Client: An arginine on a helix of my target, a flagellar protein from Terribacillus, pairs with an aspartate on my 68-residue minibinder.

The target is: MLELANCVRCGSVFARDYRDICPNCHREEERSFQMVHQYLRKRENRQATIQQITEVTTVPESLIIKFVREKRLQPSQFPMLSYSCRNCSNQITEGEICTDCKDQMRKDLDIARELDDKRVAAGVKEQRVYYNADRSAK

The starting binder is: SRDERRLRRLRREMARKERRLRRMQREMWESLDDDDEEEDRRFYRLMGEIDDLWAEHSDLYIAVALAQ

A model of the two together, with the target as the first chain:
């Protein structure tokens, strides 16, 4: 079901389905996509980095990154289209954060859960041990 | 209504062209050939056709919504 929404780029009202930008702004992005794609399709440019593409085409890096995230530019065909993880300096070709950061976040959550469980357990033991508390301070 | 039929027709046509676009893109990814300028032009033309239909659909949808 469509709904009326305001374009996040220009503010125009449009009938939104799944995009956040209106047809006119999207058409501007498609022109930029065409420039980048034409550049990369040439064999001599196949190894270009996102920074090199920006320098030649003047298309902002953020927009090229968007095309990579959307799978419109495939790393299997354009192997140097990596960009920085949002959380660290690791280079990725999909998503917003690298697997190392995802794994570290999972470990941090597990550690926080373990500390929480130990506080609850220690609280229970402290309640039960108040009569015997402070043995280390003896 | 006539506008509702037009809106449905536009959506169906957009869906057809989007499927064709995805097929073309997949075929281009599977090919190691580059510099096929005519194939690239056809691909970009289809992209433009979809955007034109989307803009027409959006304008008509808004007009219908404002007319109540």
């Amino acid at each position: 079901m469509l709904e009326l929404a305001n374009c996040v780029r220009c503010g125009s009202v449009f009938a939104r389905d799944y995009r956040d930008i209106c047809p006119n702004c999207h058409r501007e992005e498609e022109r930029s996509f065409q420039m980048v794609h034409q550049y990369l399709r040439k064999r001599e440019n196949r190894q270009a980095t996102i920074q090199q593409i920006t320098e030649v085409t003047t298309v902002p890096e953020s927009l090229i990154i968007k095309f990579v995230r959307e799978k419109r530019l495939q790393p299997s065909q354009f192997p140097m289209l990596s960009y920085s993880c949002r959380n660290c300096s690791n280079q990725i070709t999909e998503g917003e954060i690298c697997t190392d950061c995802k794994d570290q976040m999972r470990k941090d959550l597990d550690i926080a859960r373990e500390l929480d469980d130990k506080r609850v357990a220690a609280g229970v033991k402290e309640q039960r041990v108040y009569y015997n508390a402070d043995r280390s301070a003896k | 209504s006539r506008d509702e039929r037009r809106l449905r027709r536009l959506r169906r046509e957009m869906a057809r062209k989007e499927r064709r676009l995805r097929r073309m893109q997949r075929e281009m990814w599977e090919s190691l050939d580059d510099d096929d300028e005519e194939e690239d032009r056809r691909f970009y033309r289809l992209m433009g056709e979809i955007d034109d239909l989307w803009a027409e659909h959006s304008d008509l949808y808004i007009a219908v919504a404002l007319a109540q």

Consultant: That is target R41, meeting binder D40. All structures here are computer models, and the binding effects are predicted from them, not measured. Your starting binder is the baseline until a round improves on it.

Client: True or false: swapping in D33T and E37D weakens the binder.

Consultant: False; predicted binding barely shifts. In the binder's loop, T33 only brushes target R46, while shortening residue 37 in helix 2 removes a marginal contact with target K42. Binder D35 and E39 gain salt bridges, but the baseline stays.

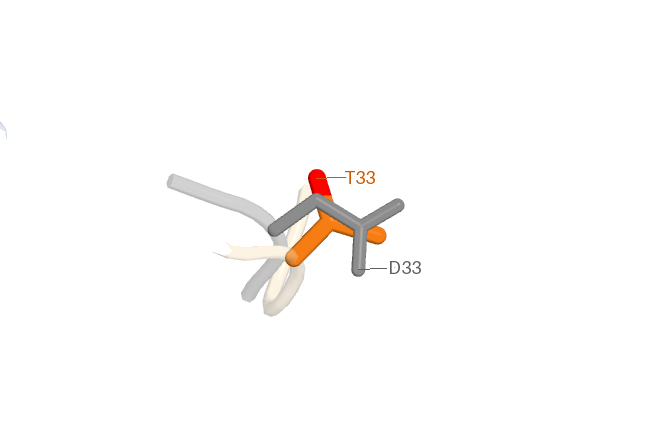
D33T, with no target residue close enough to draw; close-ups show old side chains gray, new ones orange and target residues blue. Here and below, any dashes link polar atoms that lie close in one sampled model; only those that persist from model to model count as bonds in the text.

Client: Would you expect Y44S with S58L to destabilise the complex?

Consultant: Yes, likely severely. On helix 2, Y44 lies against target Q34, H37 and Q38 and hydrogen-bonds to H37, while S58 bonds to the backbone of target A15. The variant cannot be placed reliably, and either swap could be responsible.

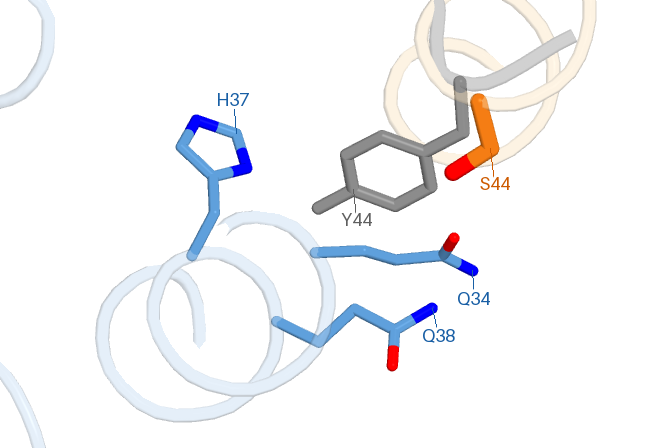
Y44S overlaid on the baseline pose, with target Q34, H37 and Q38.

Client: Does binding survive E39D, D40E and Y44R intact?

Consultant: No, it is predicted to weaken sharply, with no dependable binding arrangement. Both acids near target R41 change length, and a flexible cation replaces the aromatic ring. Their effects cannot be separated.

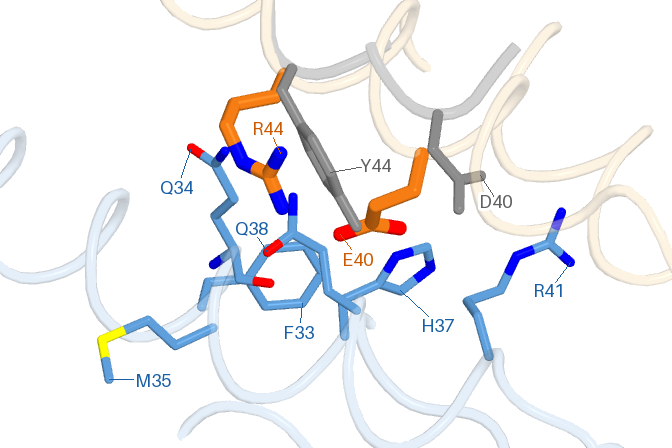
Y44R and D40E overlaid on the baseline pose, near target H37 and R41.

Client: True or false: A15E with D40N weakens binding.

Consultant: True, greatly, in the prediction, and the pose is uncertain. Binder A15, on helix 1, has no lasting target contact, so I suspect D40N, which removes a charge paired with target R41.

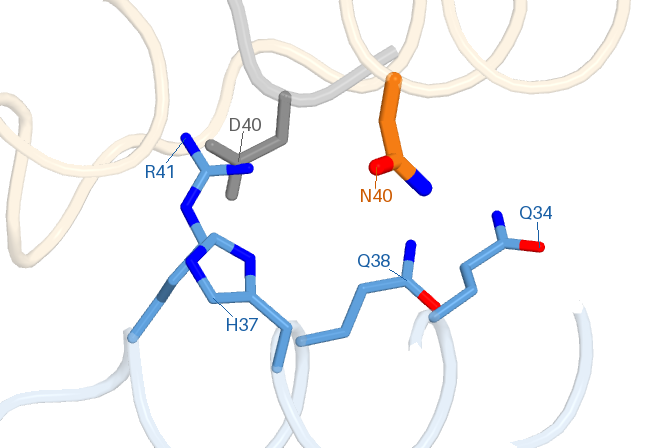
D40N with target Q34, H37, Q38 and R41.

Client: Would M28L, E30L and E37R destabilise the complex?

Consultant: No, stability likely stays the same. On helix 1, L28 bonds to target R41 through its backbone, while binder positions 30 and 37 have no steady partner. The swaps are not kept.

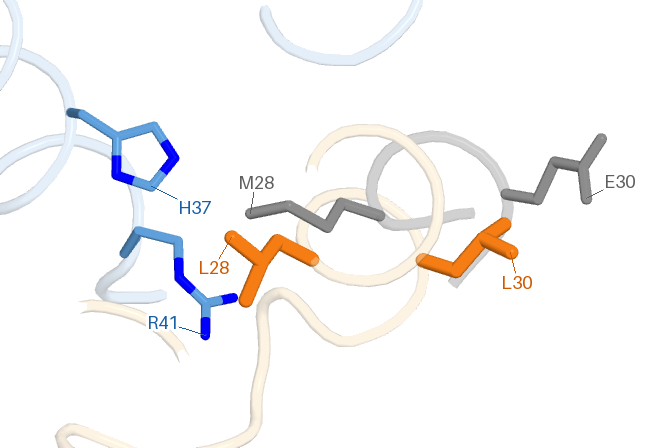
M28L and E30L with target H37 and R41.

Client: Does binding survive D52H intact?

Consultant: No, predicted binding weakens. D52 on helix 2 forms a salt bridge with target R27, which the mostly neutral histidine only grazes. Binder D51 also loses its backbone bond to R27. Charge pairing appears to matter here.

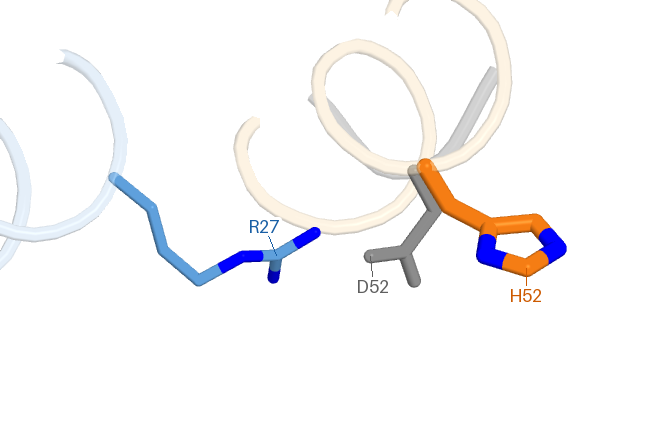
D52H with target R27.

Client: True or false: S31L, E37R and D40N make a weaker binder.

Consultant: True, much weaker by prediction, with no trustworthy pose. Binder positions 31 and 37 scarcely engage the target, and E37R is tolerated in an earlier round. Suspicion again falls on D40N, though it is not isolated.

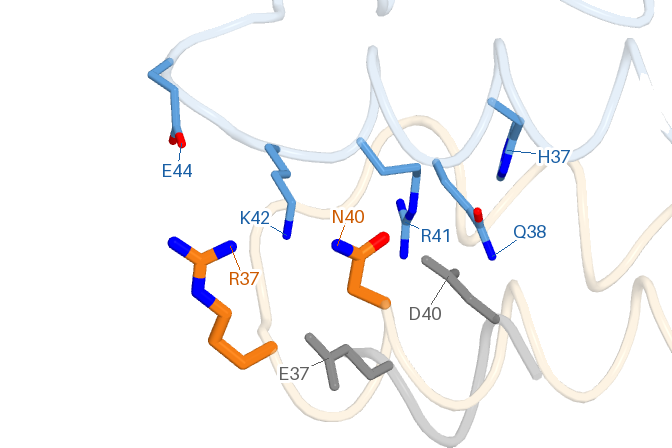
D40N and E37R overlaid on the baseline pose, near target R41 and K42.

Client: Would you expect W54S to destabilise the complex?

Consultant: No, stability is likely about the same. W54 on helix 2 covers target F14, R19, C22, P23 and H26, whereas serine just skims R19 and P23. New packing elsewhere may compensate, or the tryptophan may contribute less than its size suggests.

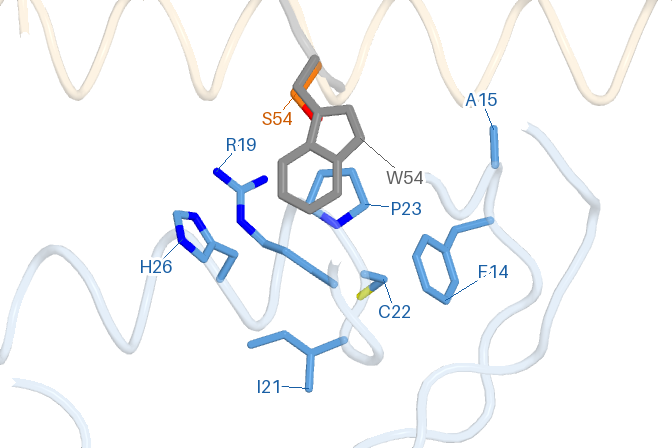
W54S with target F14, R19, P23 and H26.

Client: Does binding come through Y44L intact?

Consultant: No, computed binding falls steeply. Leucine still meets target Q34 but loses H37 and Q38. This lone swap suggests that hydrophobicity is not enough: the patch seems to need tyrosine's ring, its hydroxyl, or both.

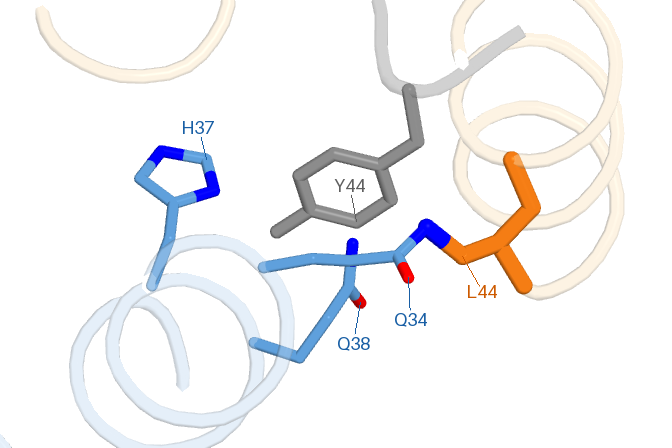
Y44L with target Q34, H37 and Q38.

Client: True or false: E30T with W54Q weakens binding.

Consultant: False; modelled binding hardly moves. Binder position 30 stays out of contact, and Q54 trades broad packing for a hydrogen bond to target R19. The starting design remains the baseline.

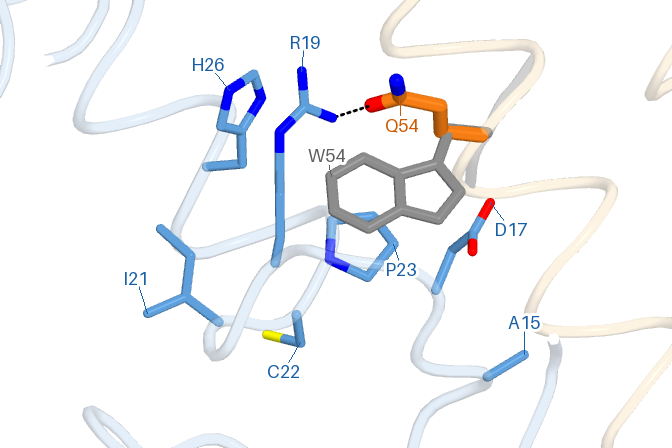
W54Q with target R19, P23 and H26.

Client: Would L32G with W54N destabilise the complex?

Consultant: No, it is likely stabilised, and both swaps enter the baseline. The loop loses a faint touch on target R43, N54 rests on target P23, and binder E39 gains a salt bridge to target R41. Glycine may let the loop settle differently, but neither swap earns sole credit.

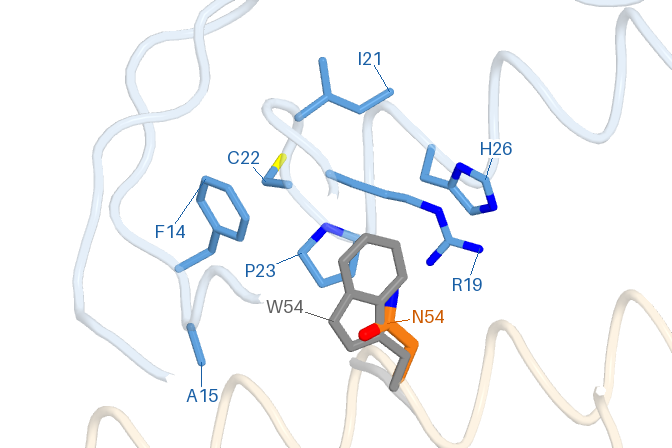
W54N with target P23 and its neighbours.

Client: Does binding survive M28Q, D52K and Y61F intact?

Consultant: No, a large loss is predicted, with no reliable pose. K52 would face target R27 with a like charge, and F61 lacks the hydroxyl that presumably bonds to the backbone of target L2. M28 is peripheral, though any of these swaps could contribute.

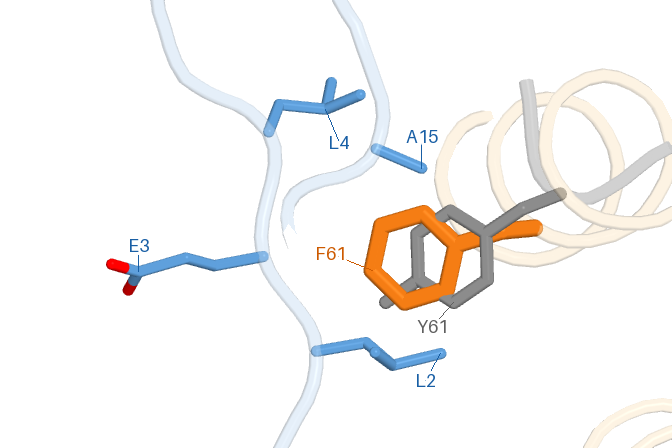
Y61F with target L2, E3, L4 and A15.

Client: True or false: S58N makes a weaker binder.

Consultant: False, it is predicted to bind more strongly, and N58 joins the baseline. Asparagine keeps the bond to target A15's backbone and the contact with P23, and also reaches target F14. A slightly longer polar group apparently fills this spot better.

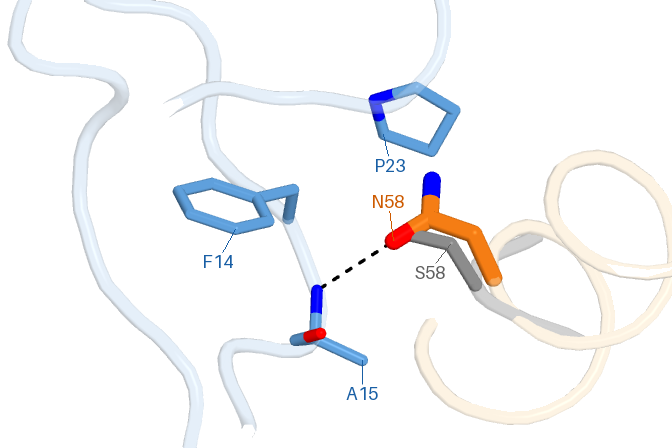
S58N with target F14, A15 and P23.

Client: Would you expect H57F with I62A to destabilise the complex?

Consultant: Yes, likely by a lot, and the binder's placement becomes uncertain. Late in helix 2, H57 only grazes target L2, and I62 skims target L4, V13 and F14. Such light contacts do not explain the loss.

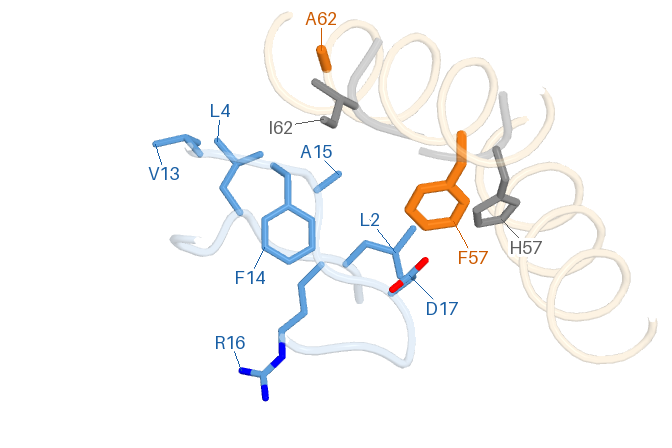
H57F and I62A with target L2, L4, V13 and F14.

Client: Does binding survive Q25L, D33S and N54Y intact?

Consultant: Yes, and it is predicted to improve, so all three enter the baseline. On helix 1, L25 gives up hydrogen bonds to the target backbone but keeps R72 and adds hydrophobic contact with target F33. Binder S33 retains the loop's backbone bond to target R41. Y54 spreads over target R19, C22, P23 and H26 and bonds to I21's backbone. Added packing plausibly helps, though no swap is isolated.

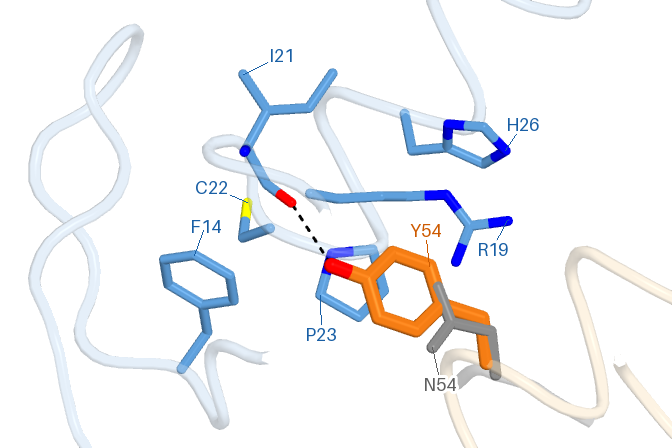
N54Y with target R19, I21, C22, P23 and H26.

Client: True or false: I62Y weakens binding.

Consultant: True, heavily, according to the prediction. Isoleucine sits lightly beside target L4, V13 and F14. Tyrosine may be too bulky there, but without a credible pose that is conjecture.

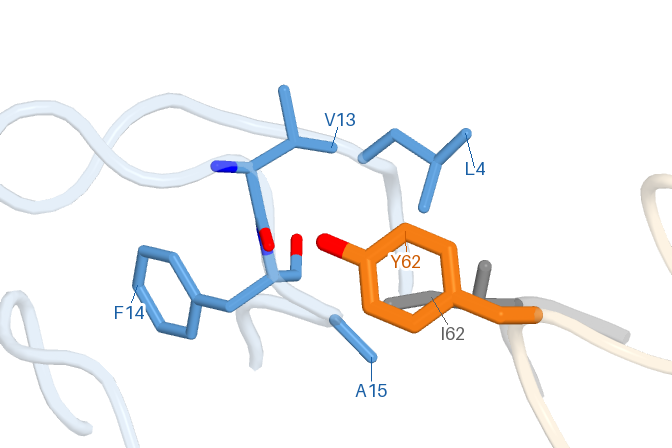
I62Y overlaid on the baseline pose, with target L4, V13, F14 and A15.

Client: Would E18L with W29D destabilise the complex?

Consultant: Yes, it is likely destabilised. On helix 1, W29 nestles among target residues including H37, L40, L73 and F78, whereas aspartate offers just a hydrogen bond to target S76. E18L removes a salt bridge to target R19 and a hydrogen bond to Y18. Either loss could matter.

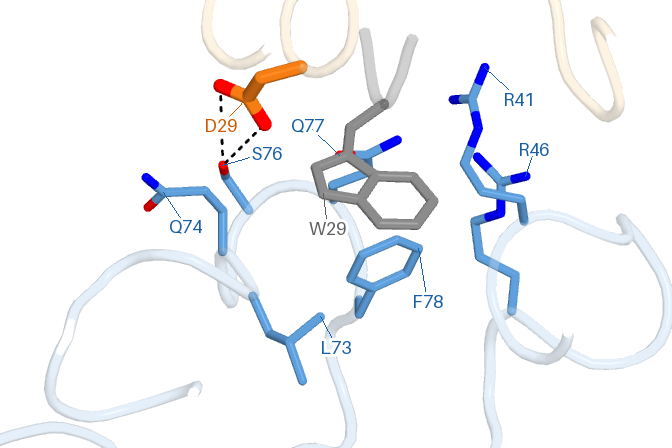
W29D with target L73, S76, Q77 and F78.

Client: Which design comes out best?

Consultant: The one carrying Q25L, L32G, D33S, W54Y and S58N. It is predicted to bind far better than the start, with a confidently modelled interface.

Its sequence is: SRDERRLRRLRREMARKERRLRRMLREMWESGSDDDEEEDRRFYRLMGEIDDLYAEHNDLYIAVALAQ

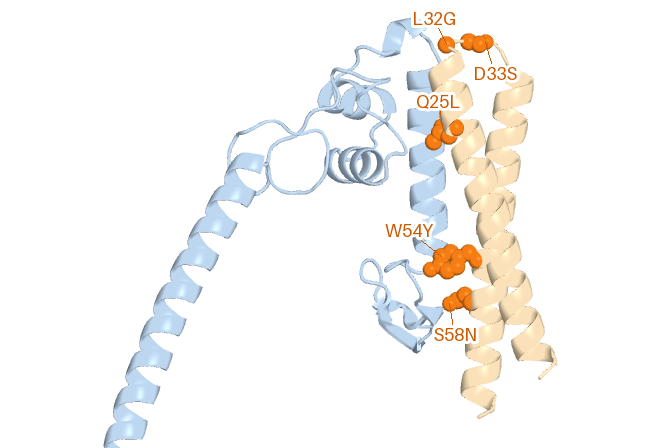
The final complex, with the target pale blue, the binder pale orange and changed side chains as orange spheres.

Client: So what does this target want from a binder?

Consultant: The predictions favor tyrosine at binder position 44 against target H37, an acid at 52 facing target R27, and asparagine at 58 reaching target F14 and A15. Single swaps support each, as they do isoleucine over tyrosine at 62.

Combined swaps point less firmly to aspartate at 40 for target R41, tryptophan at 29 in the pocket by target L73 and F78, glutamate at 18 for target R19, leucine at 25 and glycine at 32. Position 54 accepts varied side chains, with tyrosine in the best design.

The models argue against removing the acids that face the target's arginines, stripping the aromatic rings from binder positions 29 and 44, or adding bulk at 62.